The target was a phosphoenolpyruvate-utilizing N-terminal domain-containing protein from Mycoplasmopsis cynos, possibly a single domain of it: MTIKGIGASKGVAISKVFKIEELPLEITKNTNNIEAELKLYQDARNIVVDKLEKTKQLANNSEHSAIFDAHIGFVLDPFAIESIENSIKNNNETAEYATREFYNGFAETFKMLDDPYLKERAADVYDVLKKLLYVYNGIQEPDLANISEEVVIVAEDLSPSQTVQLNKKFVKGFVTNIGGPTSHTAIIL

The starting design was a minibinder of 67 residues: NRERRDLRVRAALRNLGRAFREAMEEEKSKELKEEFLRAAEKLRRKFPMSEEAERLYREVREEIENA

Predicted complex (target, then binder):
């Protein structure tokens, strides 16, 4: 199978591939067990916050630390918590569906403002959503900070927190999906 | 639904204020304040606003103006 892409830089990299696992597209909307879904959401928040706190402490740079503080703030936003819990309790939504609906709409709110700075914040919101979805789906978030051999990263996208974790000493390039399902961008570092 | 939309708008307003404070710590500029004021007003105009959201909008706008 041949995949079309856009070359973003010149050069050749020969390295092992590190592929980031994709999240499933289909999400069950409703539940017959509201109590279990509320607990699942509450547990997911705690898991993501704990991971962000640990990653923050491993970062020795105050600029990198601020990114993790911002993500924690999005996870623990009181209006997000109220909305997601009410969607589960009052609309019988699954934790995953309620979470996806809130954070997708939240990110779209920033994107609709057409402000370059606020569009960057939309990326942070999508990153928080992705982290919560990893927990719901039992998918281990890749440990990009501990890559210890030369690799080319293949991913649909890299979040701000994922980009911060990269050790460019070992990352020789990456391939992403930009412009649609048949387009990829390769960057050689 | 209407409740989810309202809470998303309130979260957006709260986080717009936080983003403004972070941005001002990195680079203070009149252009940045004007940009965030336009964003806050655009958010207010694009969505139906509950009384709670209107109050939050006023608080965020005042913070940006007085910074």
């Amino acid at each position: 199978m041949t995949i079309k892409g856009i070359g973003a830089s010149k050069g050749v990299a020969i390295s092992k591939v590190f592929k980031i696992e994709e999240l499933p597209l289909e999400i069950t909307k409703n539940t017959n067990n509201i109590e279990a879904e509320l607990k699942l959401y509450q547990d997911a928040r705690n898991i993501v916050v704990d991971k962000l706190e640990k990653t923050k402490q491993l970062a020795n740079n105050s600029e990198h630390s601020a990114i993790f503080d911002a993500h924690i703030g999005f996870v623990l936003d009181p209006f997000a918590i109220e909305s997601i819990e009410n969607s589960i309790k009052n609309n019988n939504e699954t934790a995953e569906y309620a979470t996806r609906e809130f954070y997708n709409g939240f990110a779209e709110t920033f994107k609709m403002l057409d402000d370059p700075y606020l569009k960057e914040r939309a990326a942070d919101v999508y990153d928080v959503l992705k982290k919560l979805l990893y927990v719901y789906n039992g998918i281990q978030e890749p440990d990009l900070a501990n890559i210890s051999e030369e690799v080319v990263i293949v991913a649909e996208d890299l979040s701000p927190s994922q980009t911060v974790q990269l050790n460019k000493k070992f990352v020789k390039g990456f391939v992403t999906n930009i412009g649609g399902p048949t387009s990829h961008t390769a960057i050689i570092l | 639904n209407r409740e989810r939309r309202d809470l998303r708008v309130r979260a957006a307003l709260r986080n717009l204020g936080r983003a403004f404070r972070e941005a001002m710590e990195e680079e203070k500029s009149k252009e940045l304040k004007e940009e965030f004021l336009r964003a806050a007003e655009k958010l207010r105009r694009k969505f139906p606003m509950s009384e709670e959201a209107e109050r939050l909008y006023r608080e965020v706008r005042e913070e940006i103006e007085n910074a």

The site was mostly helical. Its middle offered the target's aromatic F74, F79, F102 and F106, bordered by acidic D77, E82, E93 and E101, while its M112 to L118 formed a neighbouring patch. The binder's first helix lay across the aromatic surface, its second met that patch, and its third reached target F79. All structures and binding effects described here were computed, and none was measured.

Once L7→F and R8→I were made in the first helix, the binder was predicted to grip far more loosely than the starting design. Binder L7 had rested on target F79, E82 and S83, while R8 had hydrogen-bonded to the backbone of target E101 and lain across F102, G105 and F106. The variant could not be placed reliably, so the cause stayed unclear.

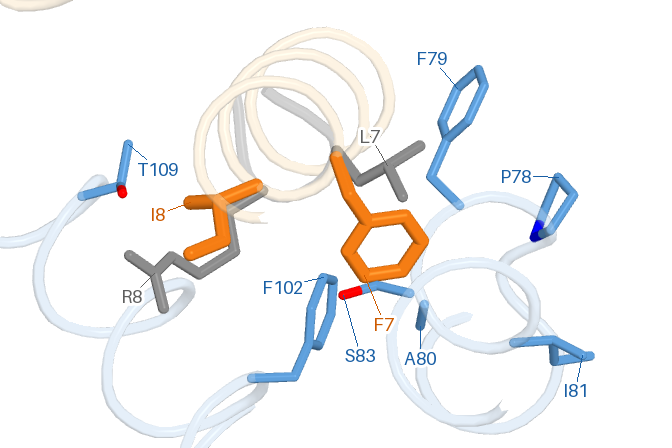
L7→F and R8→I, overlaid on the earlier pose near target F79, S83 and F102, with old side chains gray, new ones orange and target residues blue. Each close-up shows one of several predicted models, with close polar atoms joined by dashes; a bond that most other predictions lack is treated as absent in the text.

The model estimated that L7→F, R10→L and E52→R greatly boosted binding. Binder F7 and L10 kept their predecessors' contacts, both touching target F79. In the third helix, E52 had lacked a steady partner, whereas R52 leaned on target F79 and formed a salt bridge with E82. Binder E3 also no longer sat near that acid, although R4 lost its bridge to target E101. Better charge pairing plausibly helped, but no change was tested alone. All three were carried forward.

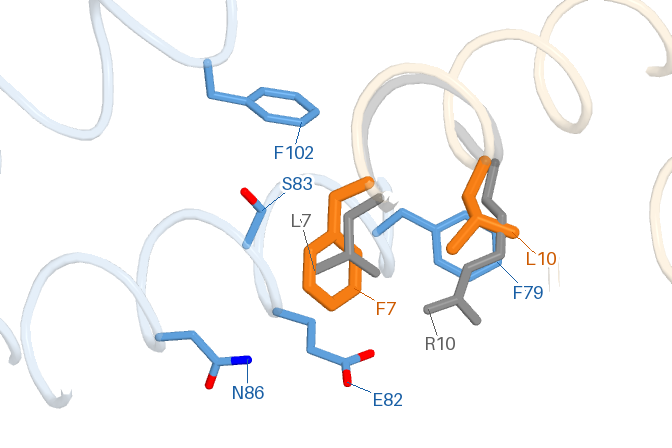
L7→F and R10→L beside target F79, E82 and S83.

With E3→Q and F7→I applied, predicted binding fell far below that of the best design so far. Binder Q3 lost the hydrogen bond to target N86. I7 kept the old contacts and added target F102, but binder R4 stopped packing against E101 and F102. Either loss may have loosened the start of the first helix.

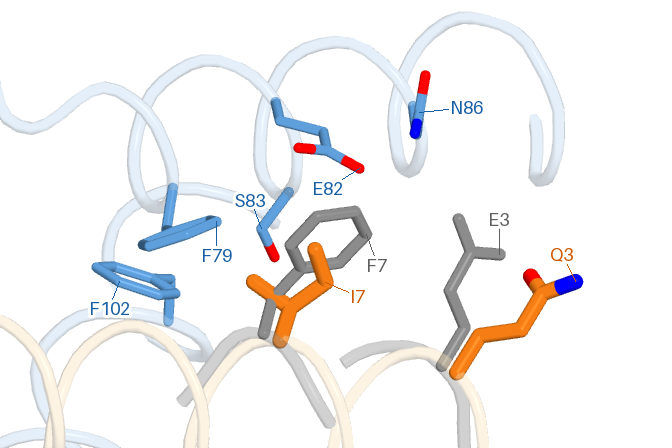
F7→I and E3→Q near target F79, N86 and F102.

A variant carrying E35→M and A39→G in the second helix was predicted to greatly underperform the best design so far. Binder M35 still touched target D115 and Y117, without the charge repulsion. A39 had grazed target L113 and L118, whereas G39 grazed only L113. These small differences explained little, though glycine may have destabilized the helix.

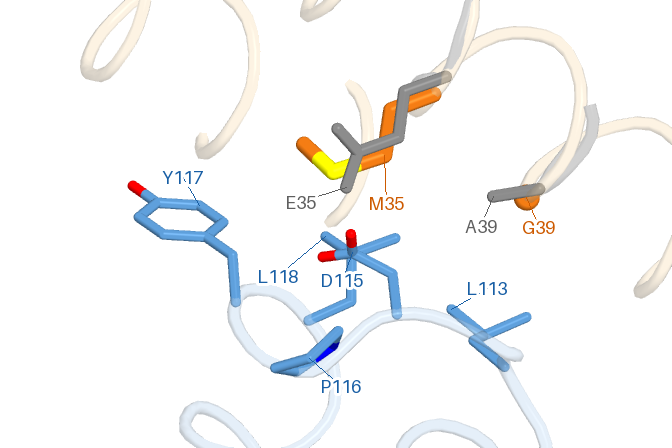
E35→M and A39→G near target L113, D115 and Y117.

For A11→D and A23→V, the computed verdict was strongly destabilizing for binding. These first-helix alanines had sat against target F106 and Y117 respectively, and the variant found no dependable pose. Burying a charge against an aromatic ring was a likely cost, though valine could also have crowded the tyrosine.

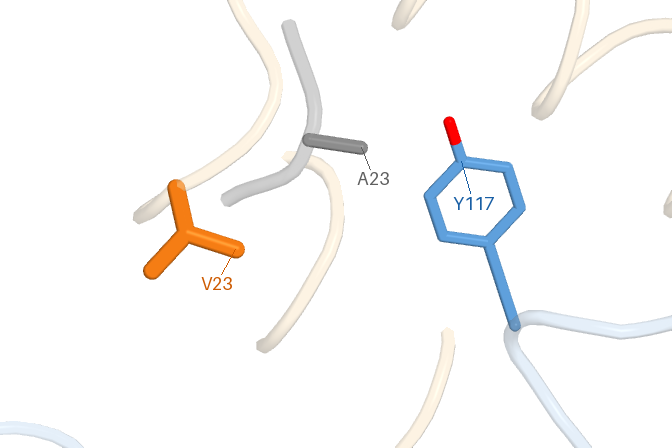
A23→V, overlaid on the earlier pose beside target Y117.

After A11→V, F36→Y and L56→Y, the expected grip was much looser. The original residues, one per helix, had touched target F106, Y117 and F79 respectively. Every replacement was larger, suggesting crowding, but the modelled arrangement was too uncertain to confirm it.

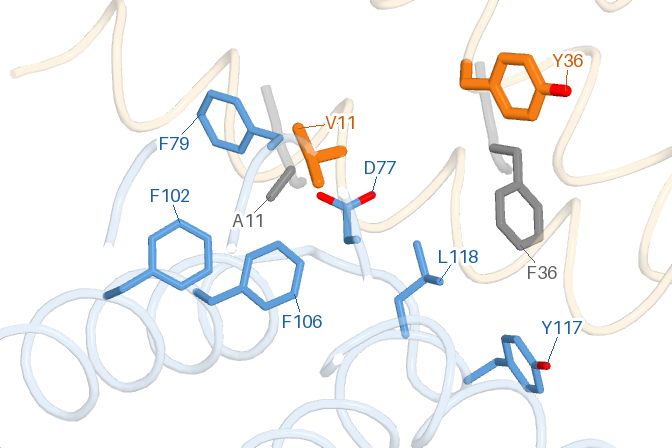
A11→V and F36→Y near target F106, Y117 and L118.

The model indicated that F7→S, R8→Y and K42→N diminished binding. Binder S7 gave up target F79, E82 and S83 and touched F102 instead. Y8 kept the backbone hydrogen bond to target E101 but lost F106, and N42 only brushed target L113, where lysine had packed. Reduced cover of hydrophobic surface was a reasonable explanation.

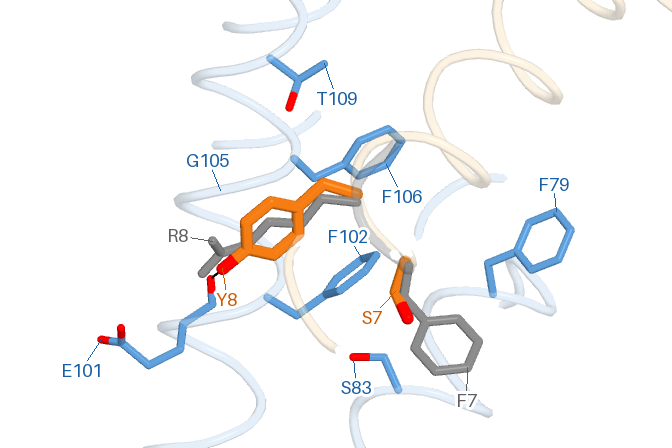
R8→Y and F7→S near target F79, E101 and F106.

With R18→N, F36→Y and R52→K in place, computed binding was sharply reduced. Binder N18 no longer reached target G73, and Y36 largely slipped off target Y117. K52 stayed on target F79 but lost the salt bridge with E82, suggesting that this pairing needed arginine's reach or shape as well as its charge.

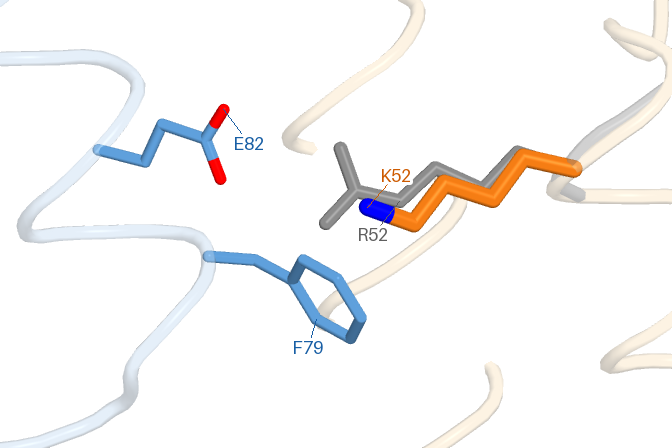
R52→K beside target F79 and E82.

The binder bearing K42→N and F47→E fell far short of the best design so far in predicted binding. Binder K42 had lain against target L113, and F47, in a loop, against target T109 and M112. No trustworthy pose emerged, perhaps because both replacements removed nonpolar surface from that patch.

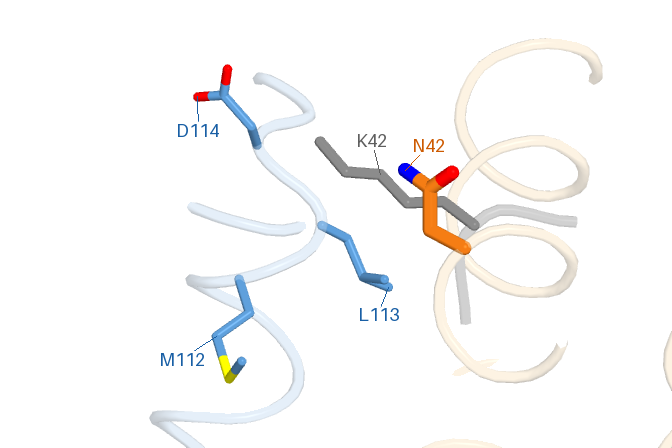
K42→N, overlaid on the earlier pose near target M112, L113 and D114.

The pair F7→L and R8→F was computed to be roughly neutral for binding. Binder L7 retained target F79, E82 and S83. F8 lost the hydrogen bond to target E101 but still covered F102, G105 and F106, while binder A12 gained target F106 and T109. Nonpolar packing could apparently stand in for that bond. The changes were not kept.

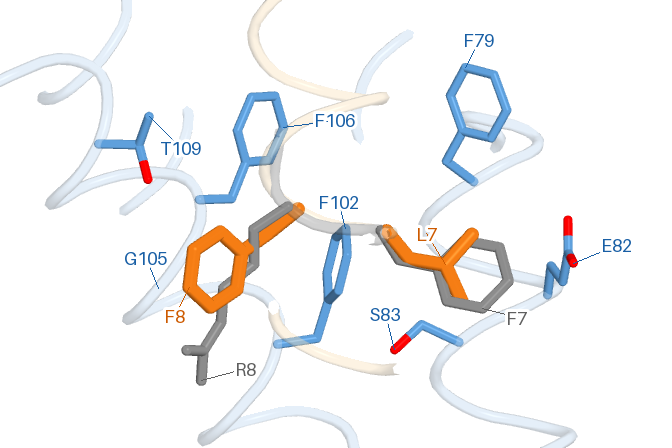
R8→F and F7→L near target F79, F102 and F106.

Once L16→D and K42→L were introduced, the predicted hold was far weaker. Binder L16 had contacted target L118, and K42 target L113. The variant had no convincing placement. An acid facing leucine was probably costly, but its effect could not be separated from the loss of lysine.

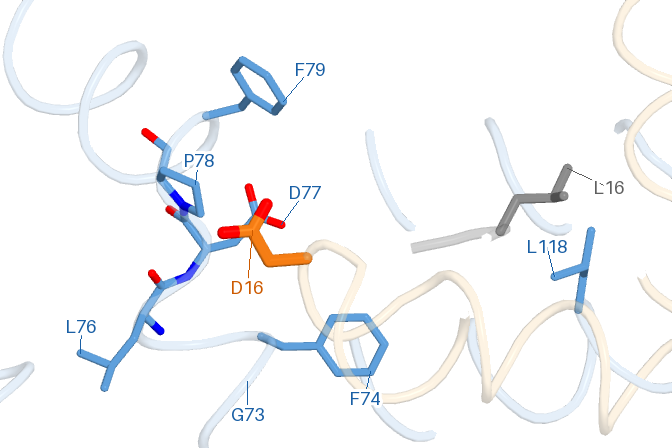
L16→D, overlaid on the earlier pose with target F74, D77 and L118.

By the model's estimate, F7→L and A11→K greatly diminished binding. Binder F7 had sat on target F79, E82 and S83, and A11 on target F106, but the new contacts could not be assigned. Since leucine had already been tolerated at position 7, suspicion fell on lysine. Acidic, branched and basic replacements at position 11 had all accompanied large predicted losses, suggesting a tight space.

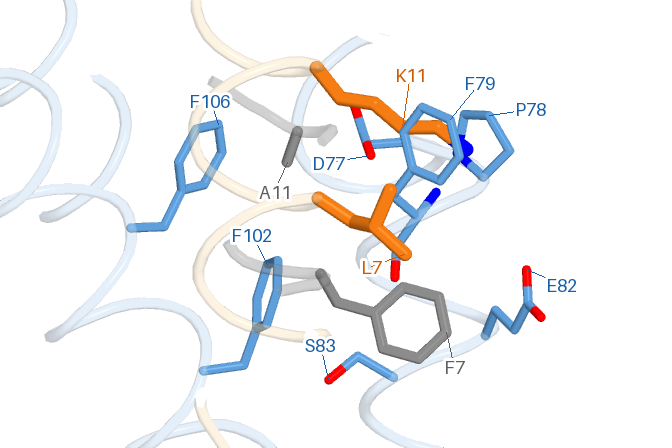
F7→L and A11→K, overlaid on the earlier pose near target F79 and F106.

With F7→M and A19→V applied, binding was expected to be much reduced. Binder M7 kept target E82 and S83 but lost F79. V19 touched target R121 as alanine had, yet nearby binder L16 came away from target L118, and R4 from target F102. The first helix may have seated less well.

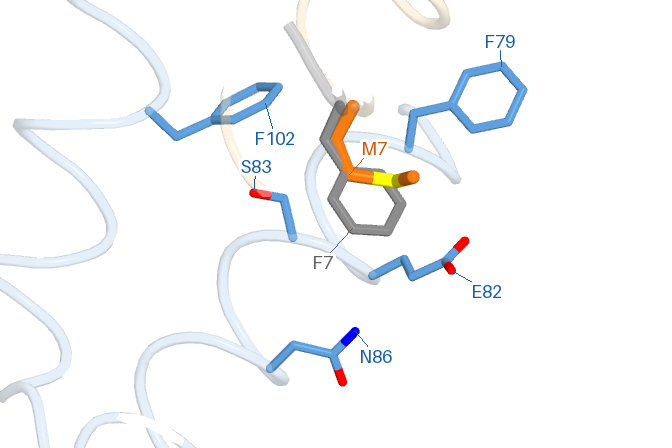
F7→M beside target F79, E82 and S83.

A variant with R4→Y, L10→V and R18→Y trailed the best design so far by a wide margin in modelled binding. Binder R4 had hydrogen-bonded to target S87 and formed a salt bridge with E93, while L10 and R18 had touched target F79 and G73 respectively. The new pose was unreliable, but tyrosine could not have supplied that bridge.

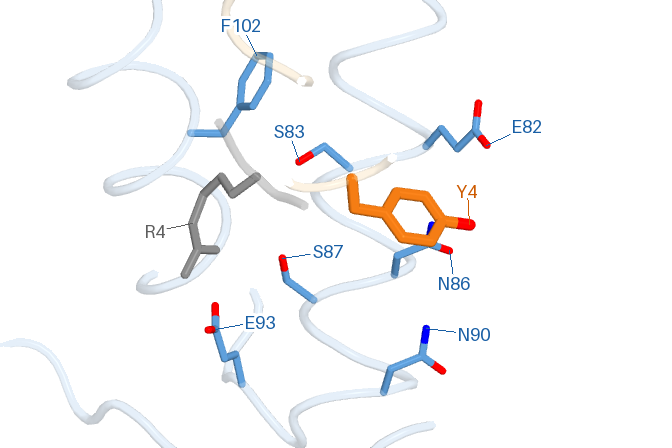
R4→Y, overlaid on the earlier pose near target S87, E93 and F102.

For R8→I and E35→R, the predicted verdict was stabilizing for binding, and both were kept. Binder I8 stayed on target F102 and G105, giving up F106 and the bond to E101. R35 turned a repulsion with target D115 into a salt bridge. Nearby, binder A39 settled onto target L113, and K42 gained a bridge to target D114 and a hydrogen bond to the backbone of M112. Charge matching plausibly drew the second helix in, though neither change was isolated.

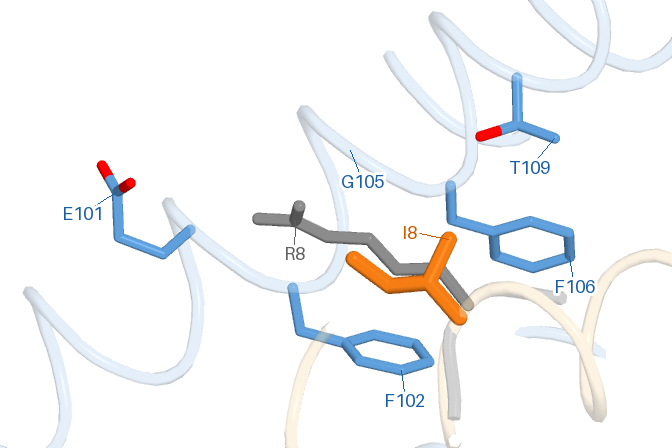
R8→I beside target E101, F102 and G105.

This was the best design overall, predicted to bind far better than the start: NRERRDFIVLAALRNLGRAFREAMEEEKSKELKERFLRAAEKLRRKFPMSERAERLYREVREEIENA

It carried L7→F, R8→I, R10→L, E35→R and E52→R. The first two had fared very poorly together in the starting design, so their effect apparently depended on the other changes.

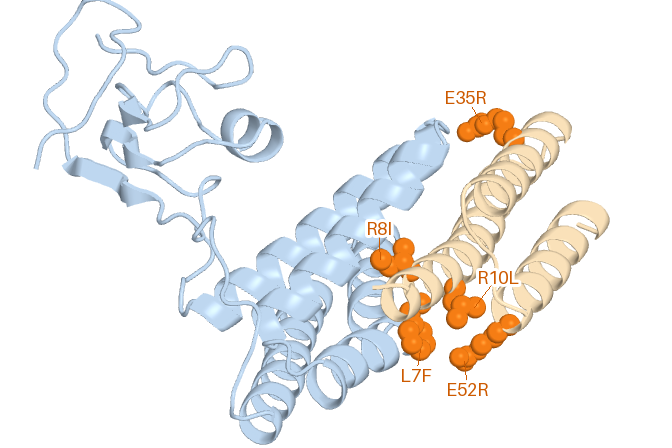
The final complex, with the target pale blue, the binder pale orange and side chains differing from the start as orange spheres.

The predictions favored a hydrophobic centre with positive charges facing the target's acids. On the binder, that meant phenylalanine or leucine at 7 and leucines at 10 and 56 around target F79, a side chain at 8 able to cover target F102, and a small alanine at 11 against target F106. Nonpolar L16, F36 and F47 covered the neighbouring patch, while binder R4, R35, K42 and R52 paired with target E93, D115, D114 and E82 respectively. Although changes were always tested in combination, the predictions argued against enlarging the alanines along the first helix, putting acids on hydrophobic contacts, placing glycine in the second helix, or shortening the side chains that formed salt bridges.